The target was methylated-DNA--protein-cysteine methyltransferase from Thermoprotei, or possibly one domain of it: MDEEILYDVLEFIPMGYVTTYKALGKFLGINQRKVAYLLKNNKNPIIVPCHRVVMSNGELGGYTPYGKNFKKSLLESEGVKIVNGKVDKKCIIEDLSLLEKFY

The starting binder was a nanobody: QVQLVESGGGLVQAGGSLRLSCAASGRNSVLYSMGWYRQAPGKQRELVAAIRVFGGKEYGDFVKGRFTISRGNAKNTVYLQMNSLSVEDTAVYYCAAISLGKRRDPSVGVDEVDYWGQGTQVTVSS

The site was largely helical, with hydrophobic residues alongside acidic ones. In the binder's CDR2, F54 lay against target F12, F27, L96, L99 and Y103, while R52 paired with target E100. CDR1 met target E4, I5 and D8, and CDR3 reached target K101 and F102.

Residues are numbered sequentially along each chain, without an antibody scheme, and all substitutions were in the binder. The structures were modeled, so every effect on binding is a prediction and none was measured.

## Round 1

R52W, G56H and K102F were made together. R52 had formed a salt bridge with target E100, while G56 and K102 had only grazed target E100 and E11, respectively. The variant was predicted to bind more weakly. It had no reliable pose, and the lost charge pair was only one possible cause.

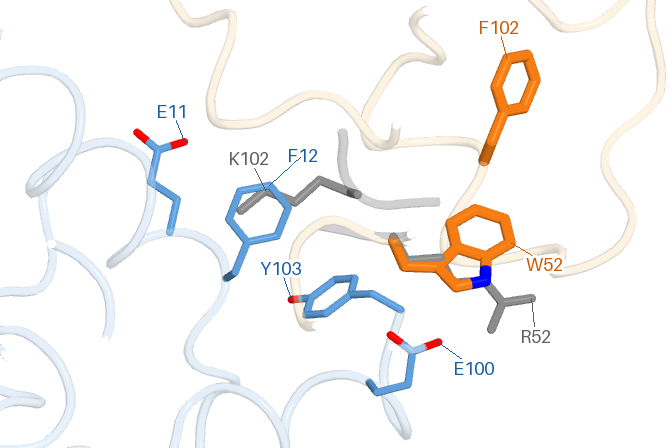
K102F and R52W are overlaid on the earlier pose, with old side chains gray, new ones orange and target E11, F12, E100 and Y103 blue. Dashes in these pictures mark polar contacts in a single prediction; only those that persist from model to model count as bonds in the text.

## Round 2

F54Y added a hydroxyl to the ring that lay among target F12, F27, L96, L99 and Y103. The calculation disfavored it. No dependable pose emerged, but burying a polar group among these hydrophobic side chains was plausibly costly.

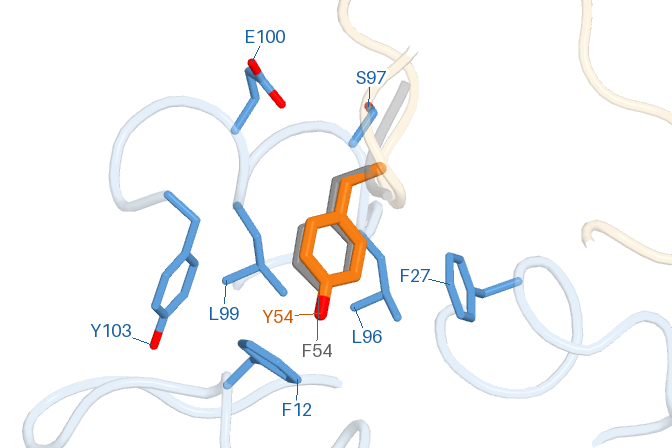
F54Y is overlaid on the earlier pose among target F12, F27, L96, L99 and Y103.

## Round 3

L31F and R104Y accompanied F54Y at the hydrophobic cluster. L31 had rested against target D8, and R104 had hydrogen-bonded to the backbone of target K101 and F102. The predicted effect was negative. The variant could not be placed confidently, and F54Y, already disfavored alone, may have been enough to explain this.

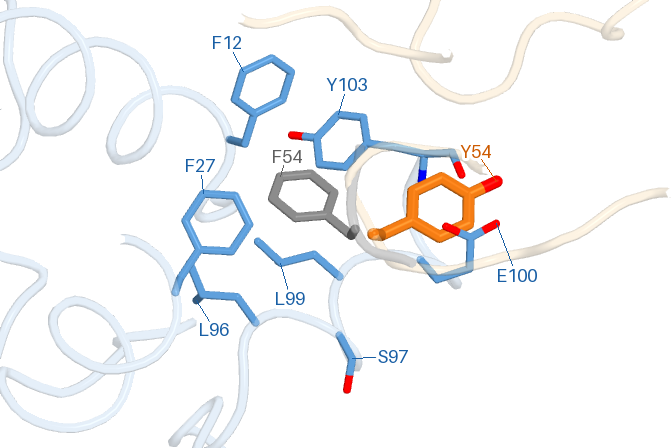
F54Y appears on the earlier pose beside target F12, F27, L96, L99 and Y103.

## Round 4

F54Q put a flexible amide where the ring had met the target's hydrophobic cluster. By the model, this variant was less likely to bind. Its pose was uncertain, but as with tyrosine, the result suggested that the cluster preferred a fully nonpolar partner.

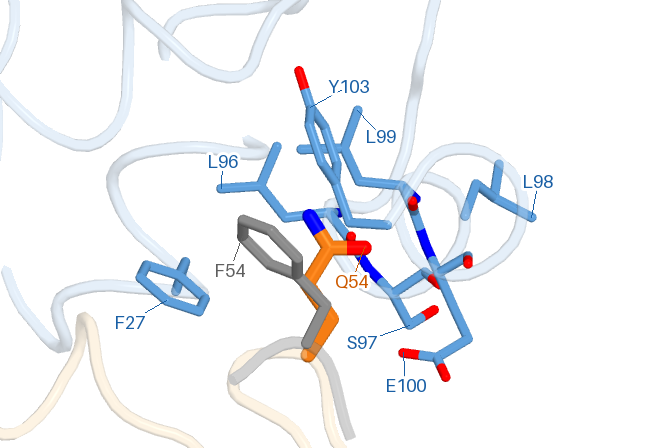
F54Q is superimposed on the earlier pose near target F27, L96, L99 and Y103.

## Round 5

G55Y, G101P and K102P replaced residues that had lightly brushed target E100, F12 and E11, respectively. Weaker binding was predicted. No reliable contacts could be assigned, though removing two glycines and adding two prolines may have restricted the shapes available to the loops.

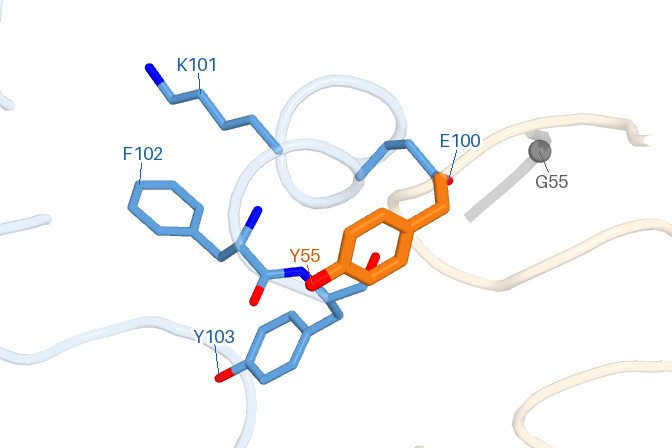
G55Y is overlaid on the earlier pose near target E100, K101, F102 and Y103.

## Round 6

This round combined L31I, K102R and R103G. L31 had contacted target D8, whereas K102 and R103 had scarcely reached target E11 and Y103. The combination was disfavored by the calculation. Without a trustworthy pose, the cause remained unclear.

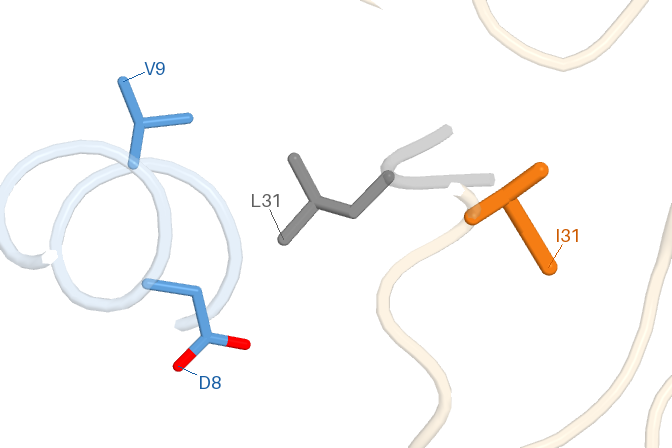
L31I appears on the earlier pose beside target D8 and V9.

## Round 7

R52N exchanged the arginine paired with target E100 for a short, neutral amide. The variant was predicted to bind more weakly. Its placement was unresolved, but asparagine cannot form a salt bridge, which the starting interface may have relied on.

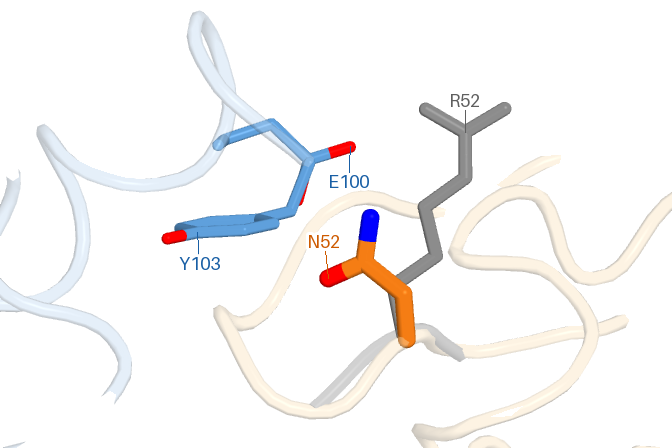
R52N is superimposed on the earlier pose near target E100 and Y103.

## Round 8

L31Y enlarged the CDR1 residue that had rested against target D8. Predicted binding was essentially unchanged, and the starting design remained the incumbent.

The pose shifted, with Y31 lying against target I5, F27 and L28 and hydrogen-bonding to the backbone of the latter two. Binder L100 gained contact with target D8, but binder R27, N28 and V30 lost their respective interactions with target E4, D8 and I5. The gains and losses apparently canceled.

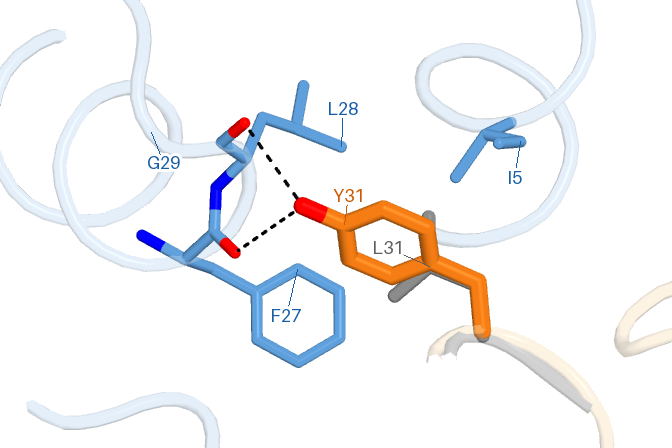
L31Y is shown near target I5, F27, L28 and G29, with the old binder overlaid on the new pose.

## Round 9

R52S placed a small polar residue where arginine had paired with target E100. The model rated binding less likely. There was no convincing pose, and the agreement with R52N pointed to a loss of charge or reach.

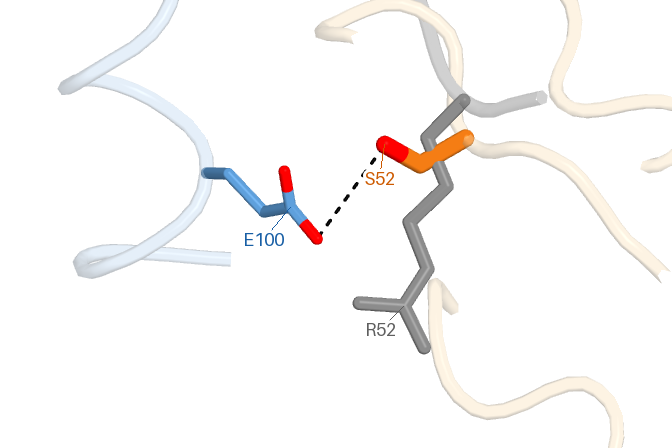
R52S is shown with target E100.

## Round 10

L31N, G56N and L100I altered all three CDRs. L31 had leaned on target D8, while G56 and L100 had made marginal contact with target E100 and Y103. The predicted effect was negative. The pose was too uncertain to implicate any one substitution.

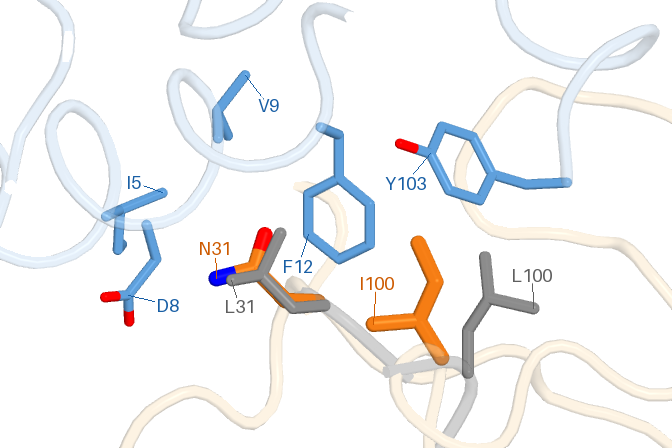
L100I and L31N are overlaid on the earlier pose near target I5, D8, V9, F12 and Y103.

## Round 11

R52N, F54T and R104F replaced the binder's partners for target E100, the hydrophobic cluster and target K101 and F102, respectively. The calculation disfavored the set. No reliable pose was found, probably because several contacts were disturbed at once. The starting design was still the incumbent.

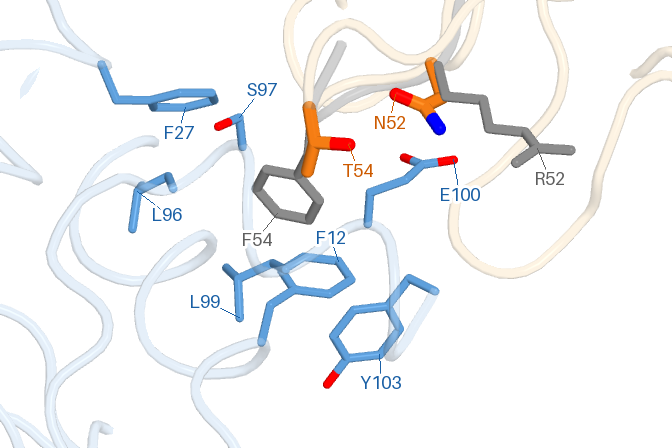
F54T and R52N appear on the earlier pose with target F12, F27, L96, L99, E100 and Y103.

## Round 12

V30I, G101T and P106R were introduced together. V30 had contacted target I5, G101 had grazed target F12, and P106 had lacked a consistent partner. The variant was predicted to bind far more tightly and became the incumbent.

I30 kept target I5 and also reached target F27 and L28. R106 hydrogen-bonded to the backbone of target E100 and lay against target Y103, while T101 made no stable contact. Binder R27 traded its salt bridge with target E4 for one with D2 and hydrogen-bonded to the backbone of target L28. Binder F54 gained contact with target E100, and binder N28 lost its hydrogen bond to target D8. Broader nonpolar packing by I30 and the added reach of R106 were both plausible contributors, but neither was tested alone.

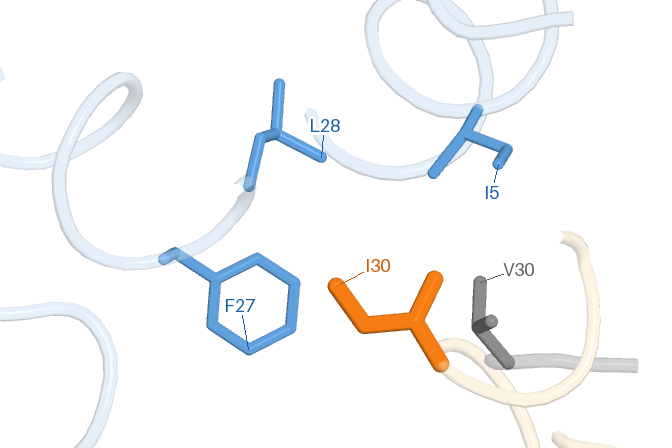
V30I is shown with target I5, F27 and L28.

## Round 13

S29L changed a CDR1 residue that had no persistent contact with the target. The calculation favored it, and it was carried forward.

L29 made no lasting contact either. However, binder N28 now met target I5, and binder L31 gained target V9 and F27. Binder R27 lost its interactions with target D2 and L28, and binder R52 lost its salt bridge. The benefit was probably indirect, perhaps through a CDR1 shape that fitted the hydrophobic surface better.

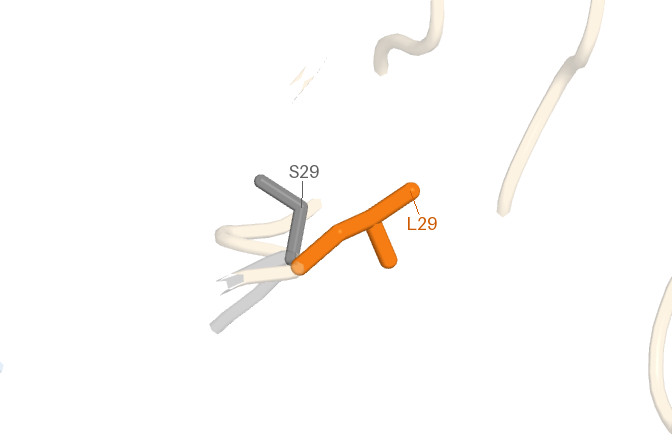
S29L is shown with no target residue near enough to draw.

## Round 14

K102P replaced a CDR3 lysine that had no regular target partner in the incumbent. The variant was less likely to bind, by the model. P102 also lacked a partner, while binder I30 lost target I5 and binder L31 lost target I5 and F27. Stiffening CDR3 may have changed how CDR1 was seated.

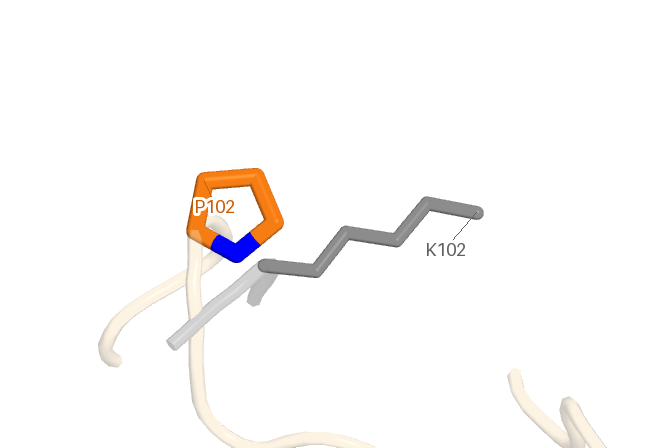
K102P is shown with no target residue within drawing range.

## Round 15

V53P, K57T and D111E were combined. V53 had lain against target F27, and the other two had made no sustained contact. Binding was predicted to weaken.

P53 only skimmed target F27, and T57 and E111 remained unengaged. Binder L31 exchanged target I5 and F27 for F12, and binder L100 lost target Y103. Binder R52 and R106 both gained salt bridges with target E100, which apparently did not offset the lost packing. No single substitution could be held responsible.

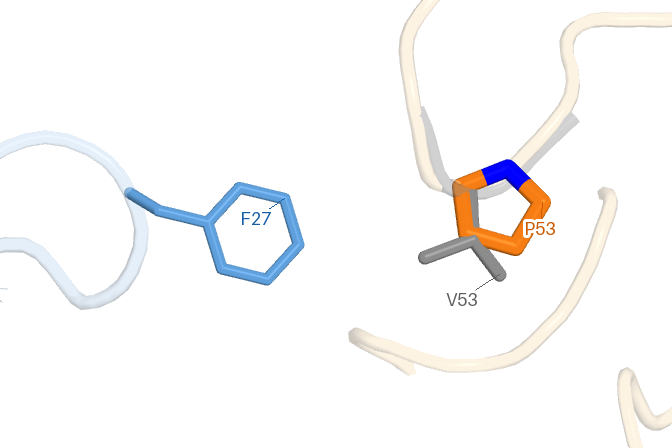
V53P is shown beside target F27.

## Round 16

L100M altered the CDR3 leucine that rested against target F12 and Y103. The predicted effect was negative, and the incumbent was retained. M100 kept both partners, but binder L31 lost target I5 and F27, and binder T101 lost a contact it had acquired with target D8. Branched leucine may have supported the surrounding fit better than flexible methionine.

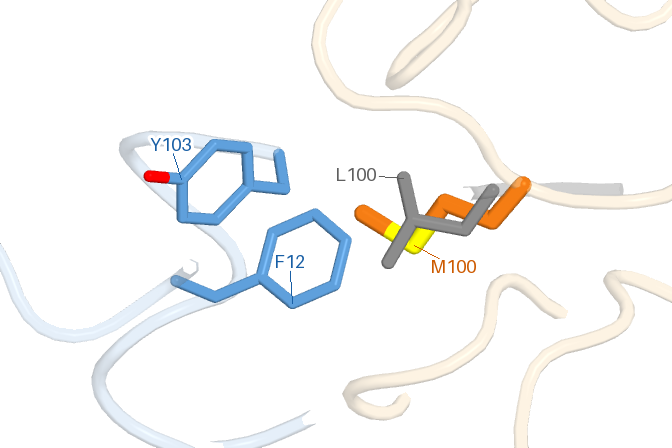
L100M is shown with target F12 and Y103.

## Final design and site preferences

The best design carried V30I, G101T, P106R and S29L: QVQLVESGGGLVQAGGSLRLSCAASGRNLILYSMGWYRQAPGKQRELVAAIRVFGGKEYGDFVKGRFTISRGNAKNTVYLQMNSLSVEDTAVYYCAAISLTKRRDRSVGVDEVDYWGQGTQVTVSS

It was predicted to bind far more tightly than the starting nanobody, with moderate confidence in the modeled interface.

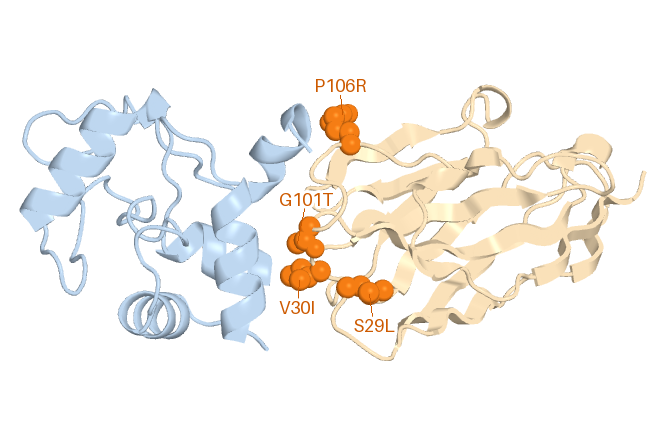
The final complex is shown with the target pale blue, the binder pale orange and side chains that differ from the start as orange spheres.

The predictions favored broad nonpolar coverage of the target's helices. Phenylalanine at binder position 54 suited the cluster of target F12, F27, L96, L99 and Y103. Aliphatic side chains extended this coverage, with binder I30, L31 and V53 together covering target I5, V9, F27 and L28, and binder L100 meeting target F12 and Y103. The small binder T101 fitted against target D8 and F12.

Long, positively charged side chains suited the acidic parts of the site. Binder R104 ended up paired with target E11, while binder R106 engaged the backbone of target E100 and lay against target F102 and Y103, although neither contribution was isolated. Arginine was preferred at binder position 52 in the starting design, but its salt bridge was absent from the best one.

The calculations argued against polar groups at binder position 54, short neutral residues at 52, methionine at 100 and proline at 102. They favored preserving the packing of binder L31 against target I5 and F27, which every disfavored variant of the best design lost, even the one that gained salt bridges.